Substitutions in a minibinder against a hemerythrin HHE cation-binding protein

The target is a hemerythrin HHE cation-binding protein from unclassified Sulfurimonas, possibly a single domain of it.

Target sequence: MSNIKEFLTNDHRECDETFAQMEDAVANNNDEVLLKFEKFYDDLNNHFSMEEIVLFQALAQVSDIKNNPAKLMEMEHEQMRELLSKMRNALEQKDKDRFFSASETLMILMQQHNMKEEQILYTLAQQHLEDDAEHLISRMRSVVY

Starting binder: SIRELMEKYKEESDKMYDDLMKRLKNNPNMSDEHREKAIANFEKAFGADTKATYEWLLEEIEQ

Here is the predicted structure of the unmutated complex.
Amino acid sequence: MSNIKEFLTNDHRECDETFAQMEDAVANNNDEVLLKFEKFYDDLNNHFSMEEIVLFQALAQVSDIKNNPAKLMEMEHEQMRELLSKMRNALEQKDKDRFFSASETLMILMQQHNMKEEQILYTLAQQHLEDDAEHLISRMRSVVY
Amino acid sequence: SIRELMEKYKEESDKMYDDLMKRLKNNPNMSDEHREKAIANFEKAFGADTKATYEWLLEEIEQ
Repeated sequence: MSNIKEFLTNDHRECDETFAQMEDAVANNNDEVLLKFEKFYDDLNNHFSMEEIVLFQALAQVSDIKNNPAKLMEMEHEQMRELLSKMRNALEQKDKDRFFSASETLMILMQQHNMKEEQILYTLAQQHLEDDAEHLISRMRSVVY
Repeated sequence: SIRELMEKYKEESDKMYDDLMKRLKNNPNMSDEHREKAIANFEKAFGADTKATYEWLLEEIEQ
């Protein structure tokens, strides 16, 4: 069964996992820190791209939704992209204190952002885009960051 | 319904506040100075974000 809410919510949990693996690597001075960071970086940006290219465009065409929050979500995506850049710079400078300051800020923003999407946006998407769900999920799977 | 979404959102937001505050207080990778600033910023921003989201949902009901 193709379910937009389940698909995107599962992707949030995958991003949560790569985030945790990245922080563990930094905390333990693991030789794979940069690999773990890039994995998280790519997963999160791929998630943003799936939403921005496919989901938000589809939601913009639904006339029954009076207050489409896609613009707000896109603004939050840009805030998180800025934090990713700060985290990368901190790793390049080998500054763990700056890294964890930025990553804690990102974690909080990401969790609040994801909750709004899961409780509100994805629920609306599931309700209004159900007939197109299989197609939209296929398009999102094809998005390359 | 929108009202059901509002009730669910409020419940989940309260749980998240508690979870995130606990994570902030117990994060071993932050200096005490950074932790203190992060908690203060979190308390200010989290409530504002929840309120703004709740008001957005109310507008969907009221027209």

All structures and outcomes here come from computation, and no affinity has been measured.

Step 1. If the binder carries D to F at position 49, does it bind more strongly? Prediction: No, it weakens greatly. In the second helix, D49 forms a salt bridge with target K116, despite lying near the like-charged E76. Phenylalanine rests against target E76, Q79, L109 and Q112, but these contacts apparently cannot replace the charge pair. The starting binder remains the template, the best design so far.

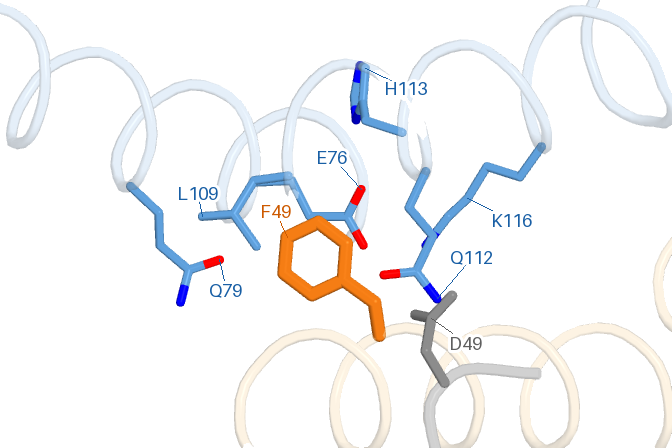
D to F at position 49 near target E76 and K116, with the old side chain gray, the new one orange and target residues blue. Only one of the repeated predictions is pictured each time, with dashes for its possible hydrogen bonds; some don't hold up in repeat predictions, and the text doesn't count them.

Step 2. How does binding respond to E to V at position 12, R to F at 23 and A to H at 45? Prediction: It is severely impaired. The first helix still meets target M115 and Q119 through position 12, and M107 through 23, while 45 still grazes Q112. Binder K8 and H34 lose their partners, but no single substitution can be blamed.

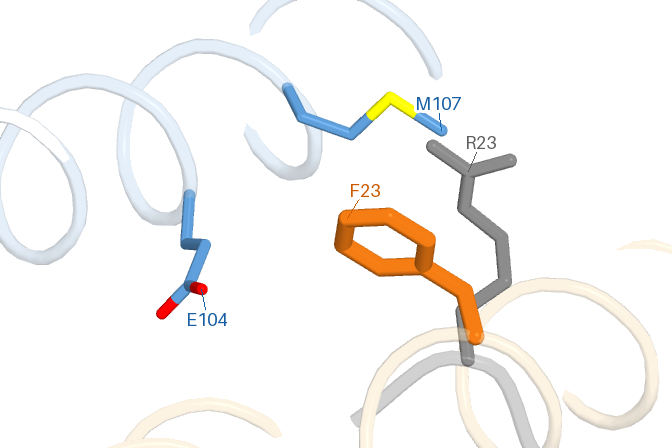
R to F at position 23, with target E104 and M107.

Step 3. With R to K at position 23 and D to N at 49, is the binder less sticky? Prediction: Yes, much less. Lysine lets go of target M107, and neutral asparagine touches Q112 but gives up the K116 salt bridge. Both replacements of D49 thus point to its charge, though lysine may share the blame here.

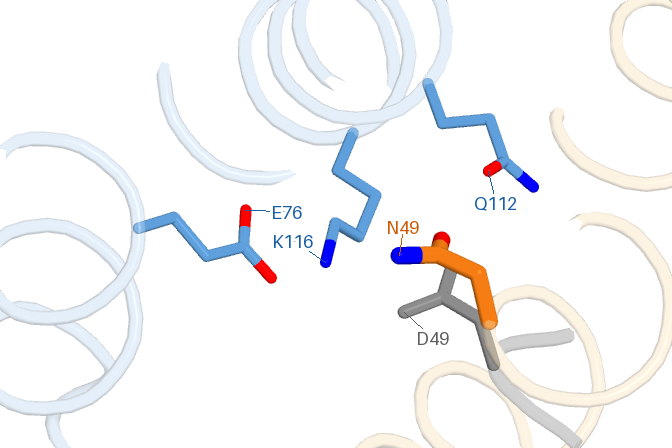
D to N at position 49, with target E76, Q112 and K116.

Step 4. Does F to Q at position 46 strengthen binding? Prediction: No, it weakens sharply. The ring on the second helix lies against target Q112, which glutamine hardly reaches. Binder Y17 gains a hydrogen bond to Q112, yet the broad nonpolar face seems to matter more.

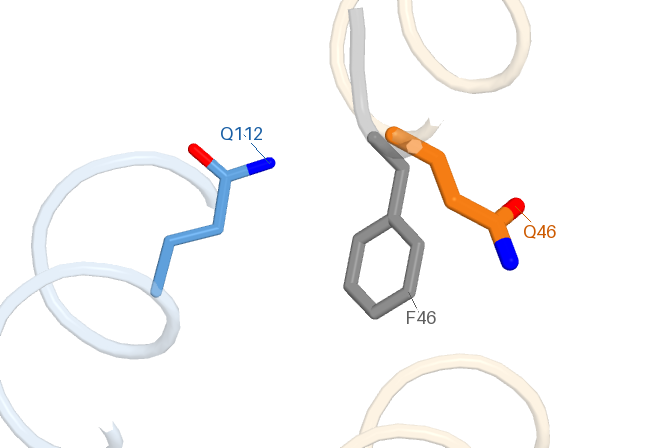
F to Q at position 46, with target Q112.

Step 5. What follows from L to E at position 24, N to D at 27 and E to R at 60? Prediction: Heavily impaired binding. In the template, L24 touches target E104 and I108, loop residue N27 hydrogen-bonds to E104, and E60 holds the target's K66–N67 loop. The variant has no reliable placement. Acids beside E104 and arginine beside K66 could both cause repulsion.

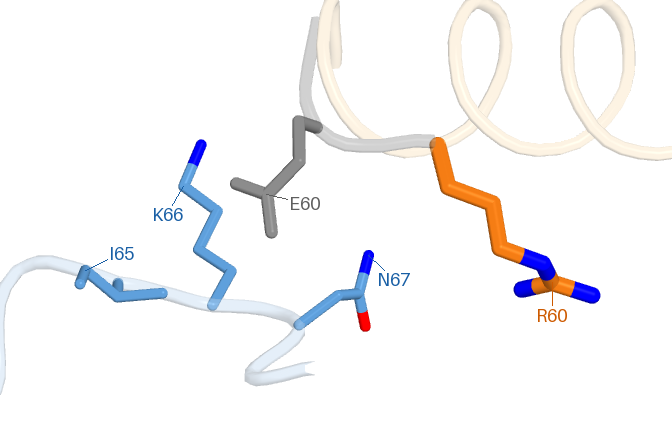
E to R at position 60, laid onto the earlier pose near target I65, K66 and N67.

Step 6. Does L to D at position 5 make the binder less sticky? Prediction: Yes, less sticky. Early in the first helix, leucine leans on target T123. Short, charged aspartate finds no lasting partner, and nearby binder Y9 and E12 slip off target I120 and M115, suggesting that leucine helps seat this end.

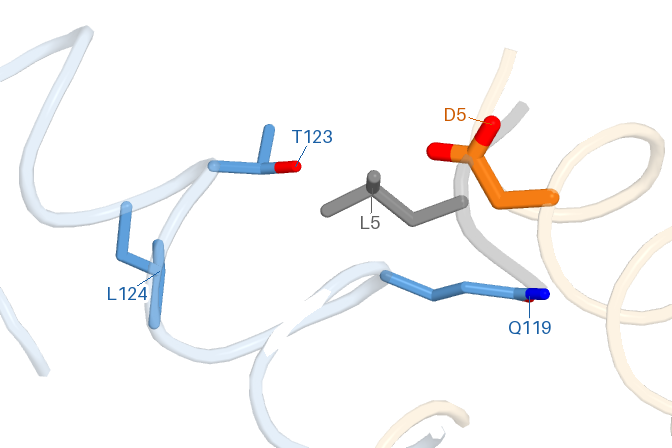
L to D at position 5, with target Q119, T123 and L124.

Step 7. With G in place of K at position 8, does binding get stronger? Prediction: Yes, it does. Lysine on the first helix touches target Q119, whereas glycine scarcely does, so the contacts do not explain the gain. This variant becomes the template.

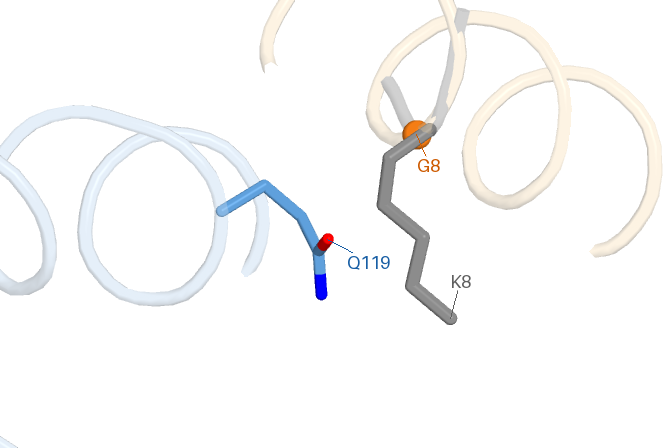
K to G at position 8, with target Q119.

Step 8. What is the effect of S to G at position 13, R to A at 23 and L to R at 57? Prediction: Binding is badly impaired, with no dependable pose. In the new template, S13 only brushes target M115, R23 forms salt bridges with target E23 and E104, and L57 meets I120. Losing those bridges, charging a nonpolar contact or loosening the helix could each contribute.

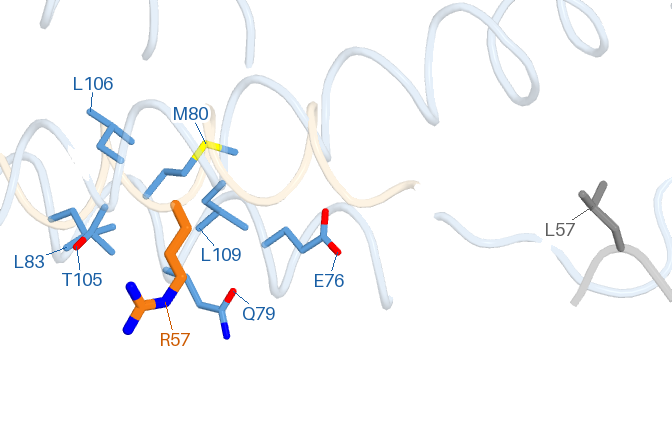
L to R at position 57, laid onto the earlier pose near target M80, L83 and L109.

Step 9. Is the binder less sticky with S to A at position 13? Prediction: No, about equally sticky. Alanine sits more closely against target M115, while binder H34 loses its hydrogen bond to target D97. Either small residue seems acceptable, and the template keeps serine.

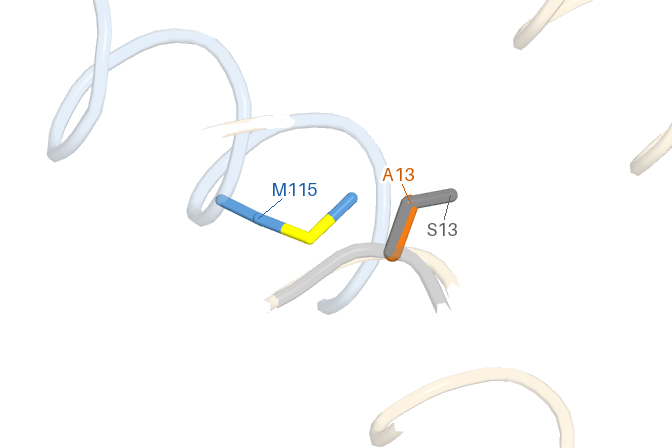
S to A at position 13, with target M115.

Step 10. Would E to I at position 12 and H to E at 34 tighten binding? Prediction: No, it weakens greatly, and the pose is uncertain. E12 lies along target M115 and Q119, and H34, on the second helix, touches D97 and S101. Glutamate might repel D97, while branched isoleucine may fit poorly.

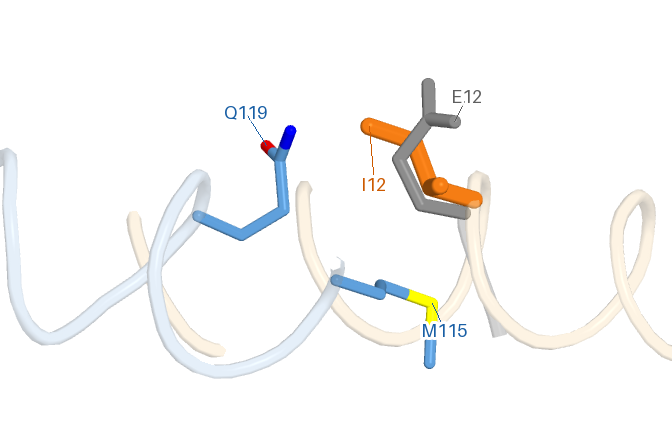
E to I at position 12, with target M115 and Q119.

Step 11. How does binding fare with Y to D at position 9, E to S at 12 and L to G at 57? Prediction: It is severely impaired, with no credible placement. The original side chains cover target M115, Q119 and I120 from both helices. Shrinking them together probably strips that patch of its cover.

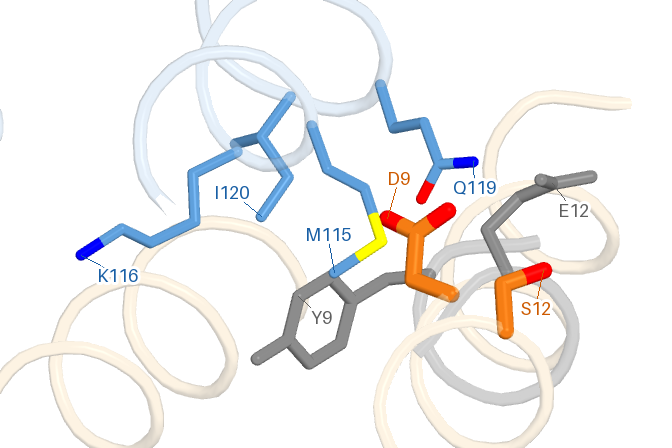
Y to D at position 9 and E to S at 12, with target M115, Q119 and I120.

Step 12. Do E to W at position 12, A to S at 45 and E to R at 59 reduce stickiness? Prediction: Yes, by a wide margin. Tryptophan keeps the old contacts and hydrogen-bonds to target Q119, serine still skims Q112, and position 59 gains a backbone hydrogen bond with N67. Binder D49 and H34 lose contacts with target K116 and D97, respectively. Added hydrogen bonds evidently guarantee nothing.

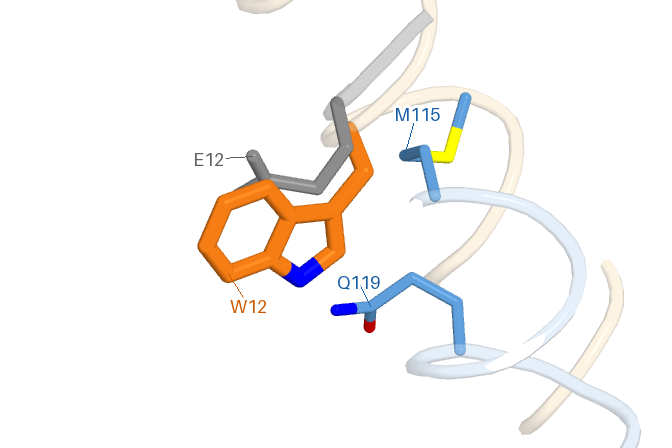
E to W at position 12, with target M115 and Q119.

Step 13. If the binder carries W to H at position 56, does it hold more tightly? Prediction: No, it weakens. Both rings, late in the second helix, hydrogen-bond to the backbone of target N67. Only tryptophan also reaches P69 and I120, so its larger nonpolar surface is the likely advantage.

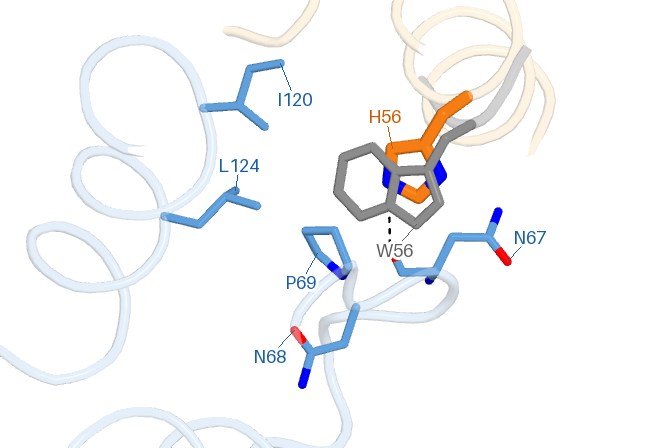
W to H at position 56, with target N67, P69 and I120.

Step 14. What does Y to N at position 9 do to binding? Prediction: It impairs it greatly, leaving no trustworthy pose. Tyrosine spans target M115 and I120. Small, polar asparagine is probably a poor match for that greasy surface, as aspartate may be in step 11.

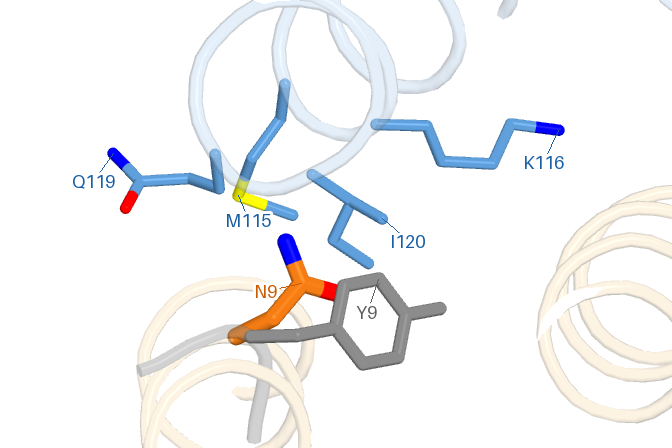
Y to N at position 9, with target M115 and I120.

Step 15. With L to H at position 5 and F to D at 42, is the binder less sticky? Prediction: Yes, far less. Position 5 leaves target T123 and L124 and merely grazes Q119. Aspartate on the second helix still touches target I108, but puts a charge against that hydrophobic residue, which binder L24 also releases. Either substitution could be costly.

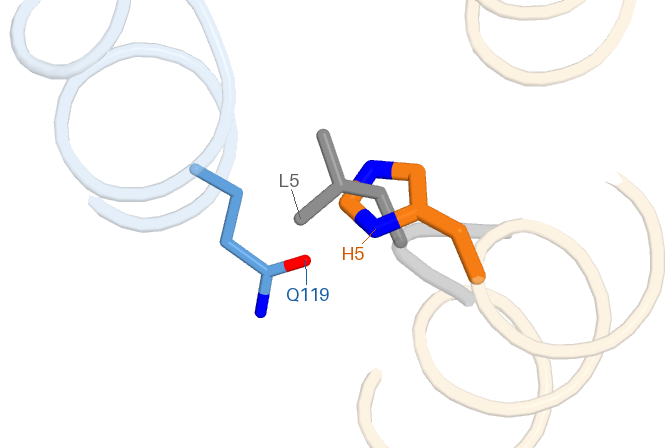
L to H at position 5 near target Q119, with the old binder laid onto the new pose.

Step 16. Does R to L at position 23 give stronger binding? Prediction: No, much weaker. Leucine retains target M107 but cannot form salt bridges with target E23 and E104. Since the lysine variant also fares poorly, arginine's reach may matter along with its charge.

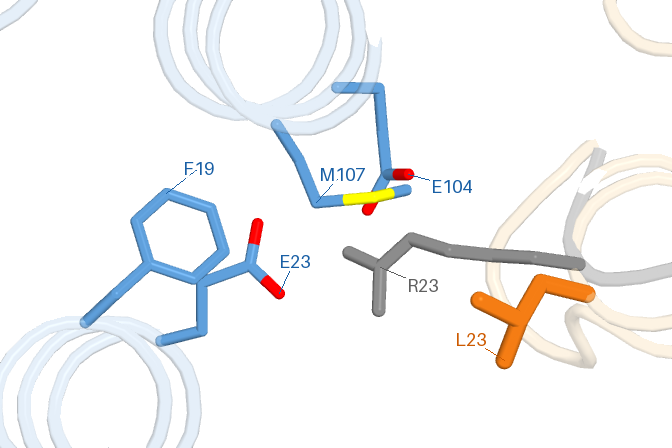
R to L at position 23, with target E23, E104 and M107.

Step 17. What comes of L to I at position 5 and M to L at 16? Prediction: Improved binding. Isoleucine keeps target T123 and L124 and adds I120, while leucine, midway along the first helix, preserves the contacts with Q111, Q112 and M115. A snugger nonpolar fit is plausible, though neither substitution is tested alone. The gain comes despite losing binder H34's hydrogen bond to target D97. Both substitutions enter the template.

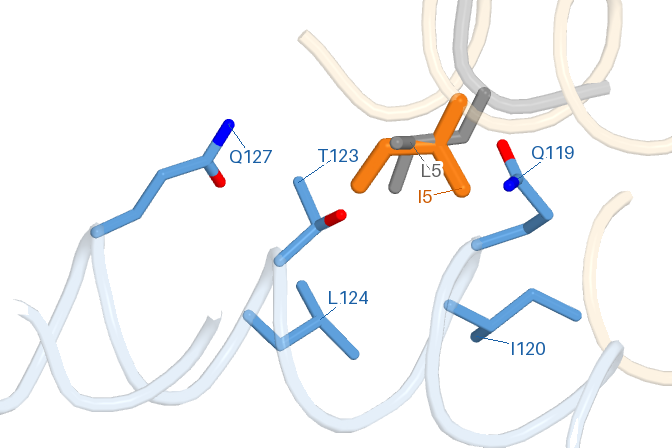
L to I at position 5, with target I120, T123 and L124.

Step 18. Do I to M at position 2, P to K at 28 and M to L at 30 make the binder less sticky? Prediction: No, it becomes stickier. Position 2 still just brushes target L124, and 28 has no lasting partner. In the connecting loop, L30 keeps target E104 and adds F100. That hydrophobic contact may help, but the credit cannot be separated. All three are kept.

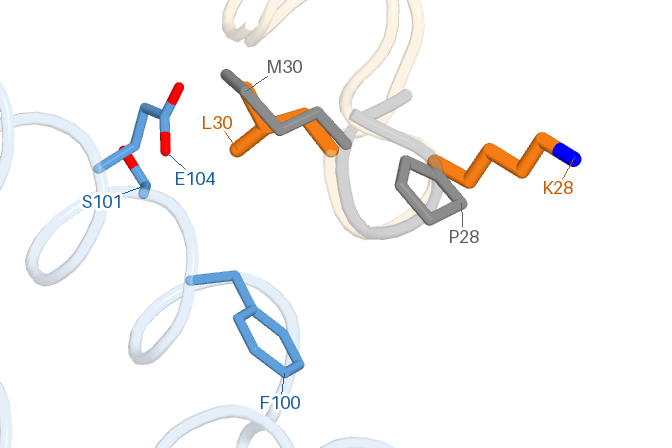
M to L at position 30 and P to K at 28, with target F100, S101 and E104.

The best design combines steps 7, 17 and 18. It has a confidently modelled interface and is predicted to bind far better than the start.

Final binder: SMREIMEGYKEESDKLYDDLMKRLKNNKNLSDEHREKAIANFEKAFGADTKATYEWLLEEIEQ

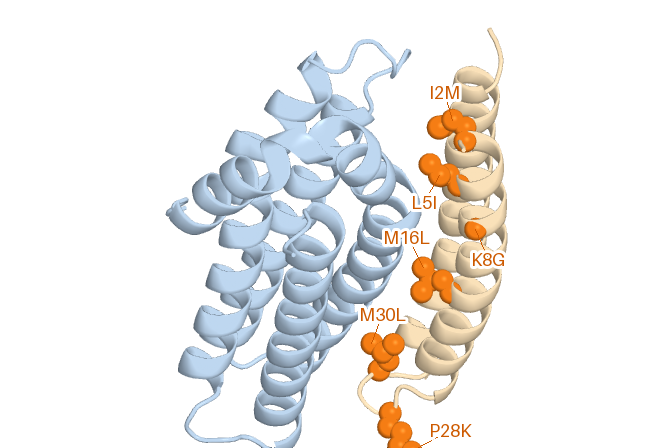
The final complex, with the target pale blue, the binder pale orange and side chains that differ from the start as orange spheres.

What does this target want? The predictions favor nonpolar cover along its helices: binder I5, Y9, W56 and L57 around target I120, L16 and F46 against Q112, L20, L24 and F42 against I108, and L30 at F100. They also favor well-placed charges, with binder R23 between target E23 and E104, and D49 opposite K116. Binder N27 and E60 supply hydrogen bonds to target E104 and the K66–N67 loop, and E12 lies across M115 and Q119, though these positions are changed only alongside others. Small residues suffice at binder positions 8 and 13.

The predictions argue against trading either charged anchor for a hydrophobic residue, shrinking the aromatics at 9, 46 or 56, and putting polar side chains at 5. Acids facing target D97, E104 or I108 also look risky, on the weaker evidence of combined substitutions.